The target is a DUF4279 domain-containing protein from Stenotrophomonas.

Target sequence, whose residues carry no prefix: MSIQVTNISLRIWHPSMRASDIALEFGLTPRFSRTVGDPRPPSSDGGLYDETYVSMQLVSKASVELDEELRRWCDVLSAKARFLDEIVGGGGKAEFYVSLFTEALGGFELDHSLLKRIVELSLGVSVEIYPPVAG

Starting antibody Fv, numbered sequentially along the heavy (H:) and light (L:) chains: VH: QVQLQESGPGLVKPSQTLSLTCSFSGFSLSDYGTAAGWIRQPSGKGLEWLAHINYEDDAYYNPSLKSRLTISKDTSKNQVSLKITSVTAADTAVYFCAHIWNRDLLILYWGQGTLVTVSS VL: DIQMTQSTSSLSASVGDRVTITCRASQSVSFELNWYQQKPGKAVKLLIYFVILRTSGVPSRFSGSGSGTDYTLTISSLQQEDFATYFCQQSLLLPLTFGQGTKLEIK

The predicted pose of the binder on its target:
Amino acid sequence: MSIQVTNISLRIWHPSMRASDIALEFGLTPRFSRTVGDPRPPSSDGGLYDETYVSMQLVSKASVELDEELRRWCDVLSAKARFLDEIVGGGGKAEFYVSLFTEALGGFELDHSLLKRIVELSLGVSVEIYPPVAG
Amino acid sequence: QVQLQESGPGLVKPSQTLSLTCSFSGFSLSDYGTAAGWIRQPSGKGLEWLAHINYEDDAYYNPSLKSRLTISKDTSKNQVSLKITSVTAADTAVYFCAHIWNRDLLILYWGQGTLVTVSS
Amino acid sequence: DIQMTQSTSSLSASVGDRVTITCRASQSVSFELNWYQQKPGKAVKLLIYFVILRTSGVPSRFSGSGSGTDYTLTISSLQQEDFATYFCQQSLLLPLTFGQGTKLEIK
């Protein structure tokens, strides 16, 4: 047993769309969001965000099979395929953001049919793999 | 290798301000994804999260104490400080500093704790 | 706020016993449920995180399980060094909240 906990988010970047409009279109609750032109927090160096970013939770830490969950979310997001094309065509980017929390060596498979569905939705896949927290 | 060391006053009189400092080693408070904060435990009782501040200087406070709490960070000294104003006997507790994984709000490491007694 | 309840405040058992400590959340916390071990005079230690993951160096006799609102920590064969107080904690929402603790005493 190698991958025990999985988190999956939909992450979107866009040069001009508002973060709230993106989240509303998907009907998803942002975990993190900011709109291009928003002020950075006062405690930082200041300035304005130069790009919209939205991260929306799809799978909130669960013991699930990655390929099965990605297939399910491809089905759900298929209704938004044209909007995803619009994001990418407008200079934006969209991806599944996958976090895998592991106990030991392990792996997963993204077979050809799943990859095809992901590509047809104009989505990338980003994966972060976390070993056990040091004792 | 990660070490957390609390420093506090021991005894504070009611209505005064309680000040705590935590020194960290083995990591930097400016490291990406890092947060640090404070949890307290009154004698023989449960644990209560108070506040934390992350690597981007965003601060978060327990709403039940928010008006009395101030957390600050000194990255050059690798220290995090907490102030609690208008203390009462209910603030008597062991105070722990903590290293927190910012994205997941996971408390990774705790200090040994420092006892603060609020008494006349 | 999410309230965490450990209904058993103290539990006595013998070395070699299987011990189960329970934790209930006032609402679903998904896999955002963690367990800490506190021994007198020692720093609190992260034991298990996200329900089932052991911190490196934690013996395999410790395991976690549960989902939704109900979670358990199991020690499959209790050892003398396992005398401690065990706290559950949710990391889904601020404020971070803890169970009251279960003190495990060795007979």

Every structure and every change in binding here comes from computation, not measurement.

## Candidate 1: L:31 and L:55

We begin with F to L at position L:31 and T to F at position L:55. What they produce is far weaker predicted binding. In the starting design, L:F31 rests against the target's V5, K61 and A62, while L:T55 touches V133. The candidate cannot be placed reliably on the target, so we cannot say which replacement does the damage. The start remains our incumbent.

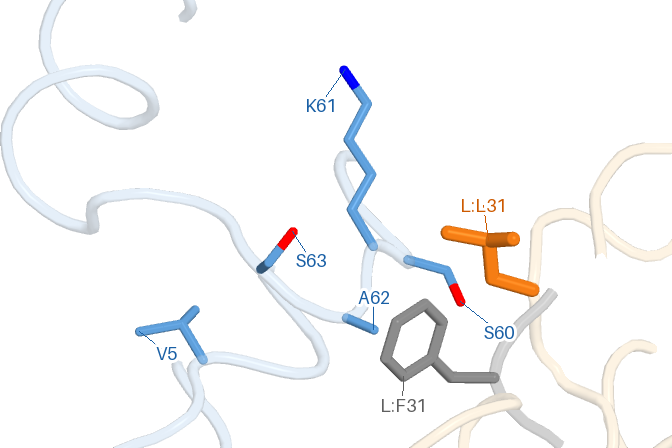
F to L at position L:31 near V5 and S60 through S63, with the old side chain gray, the new one orange and target residues blue. Dashes in these pictures mark polar contacts in a single prediction; the discussion ignores those that don't recur across predictions.

## Candidate 2: L:53

With L to E at position L:53, the binder is expected to bind far less tightly. The leucine, in CDR-L2, covers Q4, V5 and F101; the glutamate version yields no trustworthy complex. A charge is probably unwelcome on this largely hydrophobic patch, and we keep leucine.

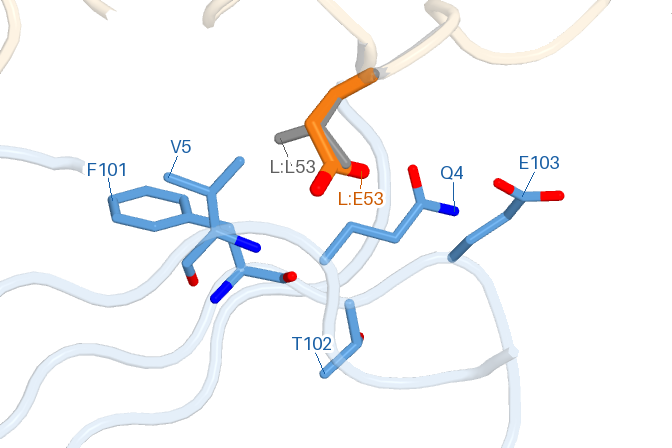
L to E at position L:53, laid onto the earlier design's pose, near target Q4, V5 and F101.

## Candidate 3: L:49

We try Y to M at position L:49; binding drops, per the model. This framework tyrosine leans on V133 and hydrogen-bonds to its backbone. Methionine preserves the packing but loses the bond, and H:Y109 loses its bond to the A134 backbone too. New packing elsewhere apparently cannot compensate, so tyrosine stays.

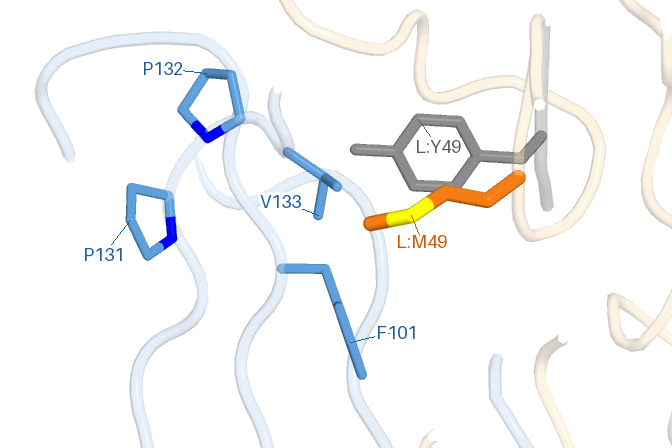
Y to M at position L:49, beside target F101, P131, P132 and V133.

## Candidate 4: L:32

What E to D at position L:32 produces is essentially unaltered predicted binding. Either acid lies against K61 and forms a salt bridge with it, suggesting that the shorter reach is enough. The incumbent keeps its glutamate.

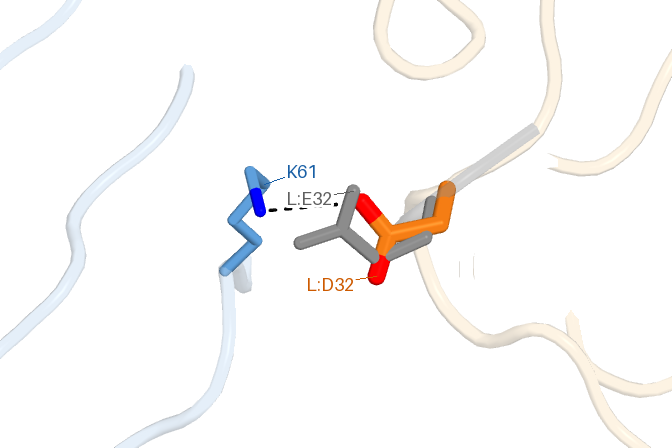
E to D at position L:32, beside target K61.

## Candidate 5: H:101

With W to V at position H:101, the binder is expected to bind less tightly. This CDR-H3 tryptophan meets the aromatic side chains of F101 and Y130. Valine makes no lasting contact with the target, presumably because it is too short. We retain tryptophan.

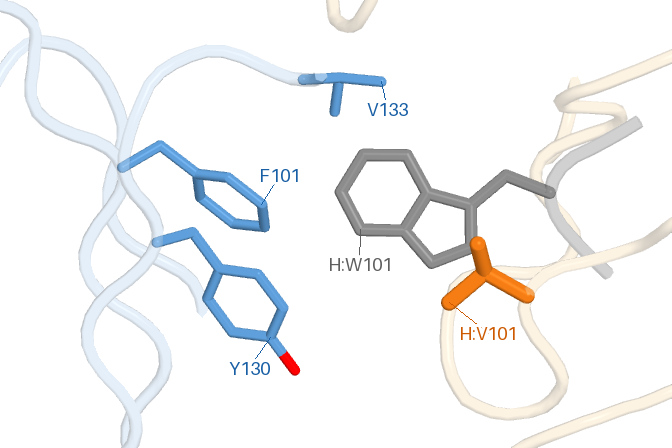
W to V at position H:101, near target F101, Y130 and V133.

## Candidate 6: H:101

We try W to Y at position H:101; modelled binding holds about steady. Tyrosine keeps the contact with Y130 but gives up F101. Meanwhile, H:Y32 gains a hydrogen bond to E128, and H:R103 loses its bonds to S99 and Y130. A smaller aromatic ring seems to suffice where valine does not, but the incumbent stands.

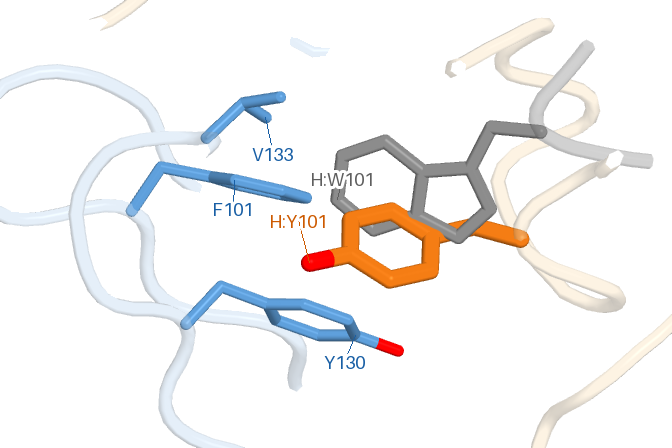
W to Y at position H:101, near target F101, Y130 and V133.

## Candidate 7: L:93

What L to Y at position L:93 produces is tighter predicted binding. The leucine, in CDR-L3, has no consistent partner, whereas tyrosine reaches T29 and R31. Elsewhere, H:Y32 hydrogen-bonds to E128 and H:D58 forms a salt bridge with R34, while H:R103 loses its bonds to Y97, S99 and Y130. The gain may come from the ring's added surface, the wider rearrangement, or both. This candidate becomes the incumbent.

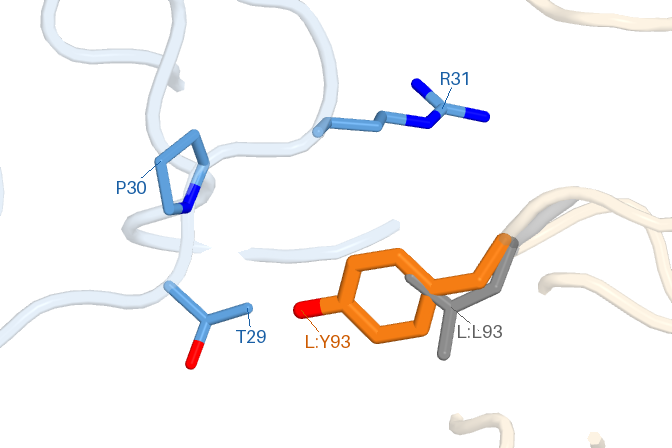
L to Y at position L:93, with the old binder laid onto the new pose, near target T29, P30 and R31.

## Candidate 8: L:49

With Y to V at position L:49, the binder is expected to bind far less tightly. Valine touches F101 instead of holding V133, the binder shifts on the target, and H:D104 loses its salt bridge to K61. Recall that methionine still reaches V133 and costs less. Both tyrosine's reach and its hydrogen bond appear to matter, and we leave it in place.

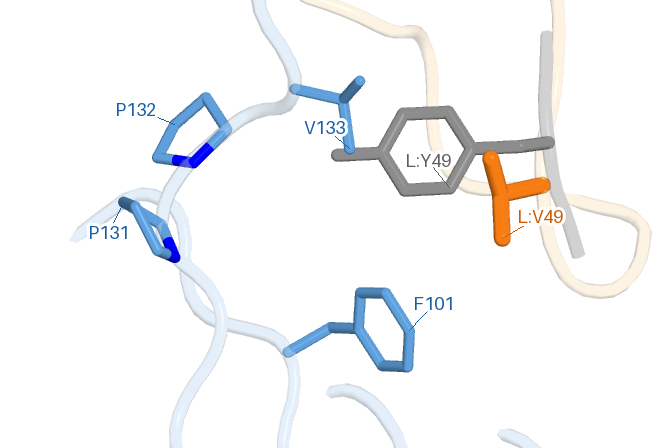
Y to V at position L:49, beside target F101, P131, P132 and V133.

## Candidate 9: H:103 and H:104

We try R to H at position H:103 together with D to H at position H:104; binding rises, per the model. In the incumbent, H:R103 sits close to R11, another positive charge. Histidine removes that pairing, stays against Y97 and adds a hydrogen bond to it.

Next door, H:H104 trades the aspartate's salt bridge with K61 for a hydrogen bond, gains a bond to S99, and extends its packing to N7 and Y130. Both positions keep their backbone bonds to R31. Less repulsion and a snugger fit are both plausible explanations, and we cannot credit either replacement alone. The pair goes forward.

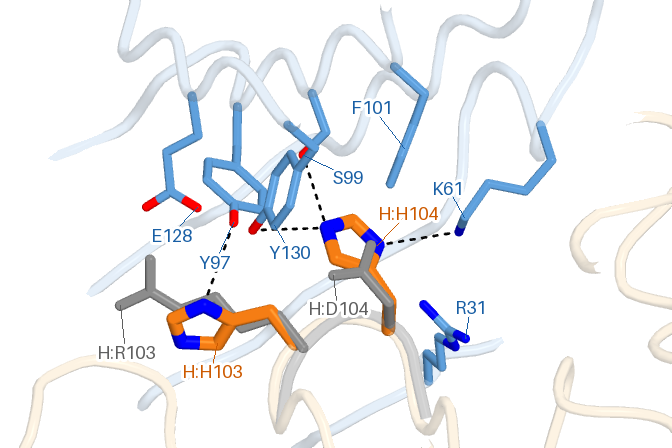
R to H at position H:103 and D to H at position H:104, among target R31, K61, Y97, S99, F101 and Y130.

## Candidate 10: L:91 and L:93

What S to Q at position L:91 and Y to V at position L:93 produce is roughly unaltered predicted binding. Glutamine keeps the serine's backbone bond to R31, but valine gives up the tyrosine's contacts with T29 and R31. A new backbone bond from L:S30 to S60 may offset that, though the contacts do not fully explain the tie. Neither replacement is kept.

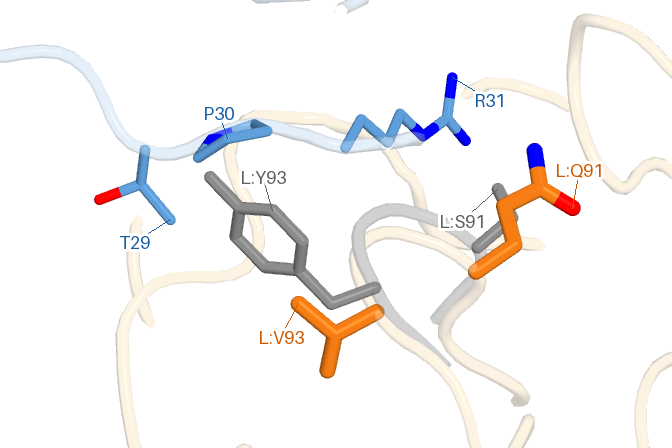
S to Q at position L:91 and Y to V at position L:93, near target T29, P30 and R31.

## Candidate 11: H:104

With H to E at position H:104, the binder is expected to bind about as tightly. Glutamate restores a salt bridge to K61 and, like histidine, hydrogen-bonds to S99 and Y130 while lying against F101. The site seems to accept either polar side chain. Histidine stays.

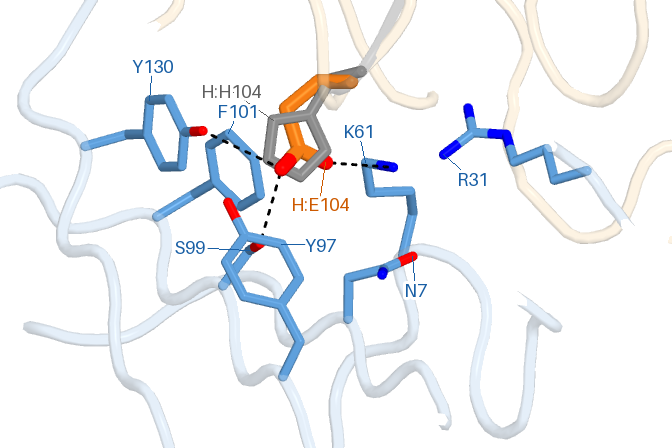
H to E at position H:104, among target N7, K61, S99, F101 and Y130.

## Candidate 12: L:56

We try S to V at position L:56; computed binding hardly moves. Valine loses a hydrogen bond to V133 but keeps the one between the two backbones, and adds contacts along P132 through G135. This grip probably depends mostly on the main chain. The incumbent keeps serine.

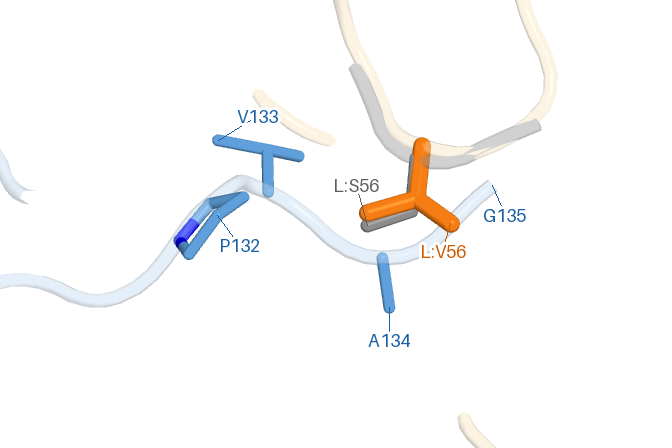
S to V at position L:56, along target P132, V133, A134 and G135.

## Candidate 13: H:104

What H to L at position H:104 produces is weaker predicted binding. Leucine still meets F101 and Y130, but cannot supply histidine's hydrogen bonds to K61, S99 and Y130. Since glutamate is tolerated, the likely lesson is that this site needs polarity as well as bulk. We keep histidine.

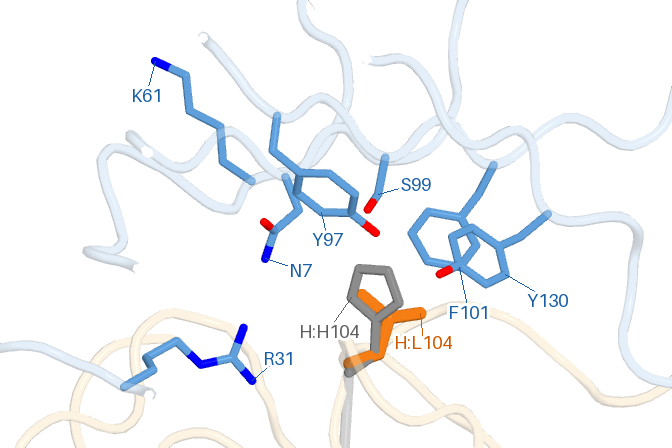
H to L at position H:104, among target N7, K61, S99, F101 and Y130.

## Candidate 14: L:31

With F to N at position L:31, the binder is expected to bind more tightly. The incumbent's phenylalanine, in CDR-L1, simply rests on K61 and A62. Asparagine stays against K61 and hydrogen-bonds to the backbone of S60 and K61, while L:S30 also bonds to S60. A small amide plausibly suits this loop's exposed backbone better than a hydrophobic ring. We carry it forward.

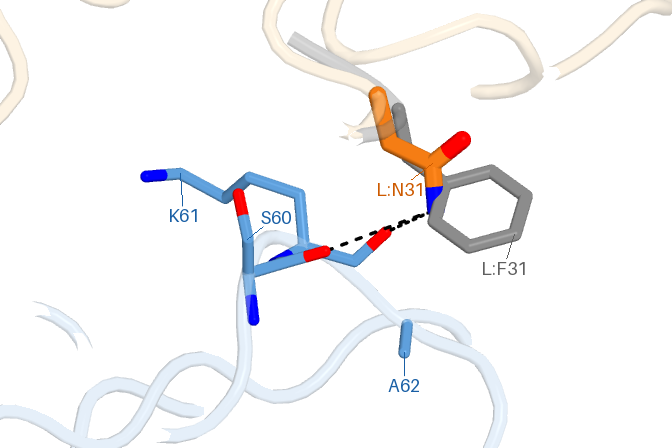
F to N at position L:31, beside target S60, K61 and A62.

## What the predictions favor

The best-ranked design is candidate 14, carrying H:H103, H:H104, L:N31 and L:Y93. It is predicted to bind far more tightly than the start, in a confidently modelled complex.

Its sequence: VH: QVQLQESGPGLVKPSQTLSLTCSFSGFSLSDYGTAAGWIRQPSGKGLEWLAHINYEDDAYYNPSLKSRLTISKDTSKNQVSLKITSVTAADTAVYFCAHIWNHHLLILYWGQGTLVTVSS VL: DIQMTQSTSSLSASVGDRVTITCRASQSVSNELNWYQQKPGKAVKLLIYFVILRTSGVPSRFSGSGSGTDYTLTISSLQQEDFATYFCQQSLYLPLTFGQGTKLEIK

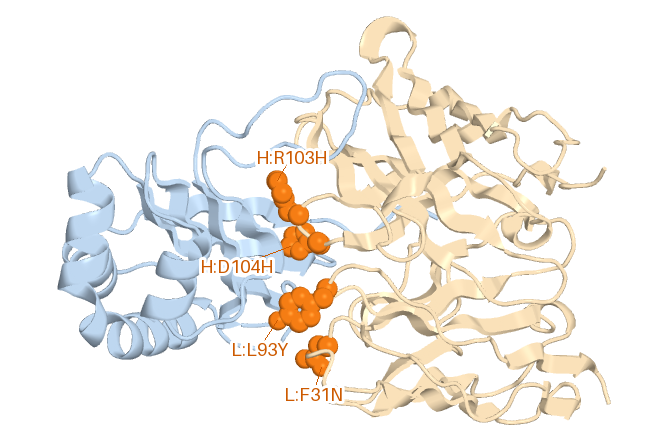
The whole final complex, with the target pale blue, the binder pale orange and side chains that differ from the start as orange spheres.

So what does this target want? Around V5, F101, Y130 and V133, the predictions favor hydrophobic and aromatic cover: leucine at L:53, tryptophan or tyrosine at H:101, and tyrosine at L:49 to bond with the target's backbone. Around K61 they favor polar partners: asparagine at L:31, either acid at L:32, and histidine or glutamate at H:104, alongside histidine at H:103 near Y97. Tyrosine beats leucine at L:93, although valine does about as well when paired with L:Q91, and L:56 accepts serine or valine.

The predictions argue against a negative charge at L:53, smaller nonaromatic side chains at L:49 or H:101, and a purely hydrophobic one at H:104. More tentatively, they suggest keeping positive charge at H:103 away from the target's R11.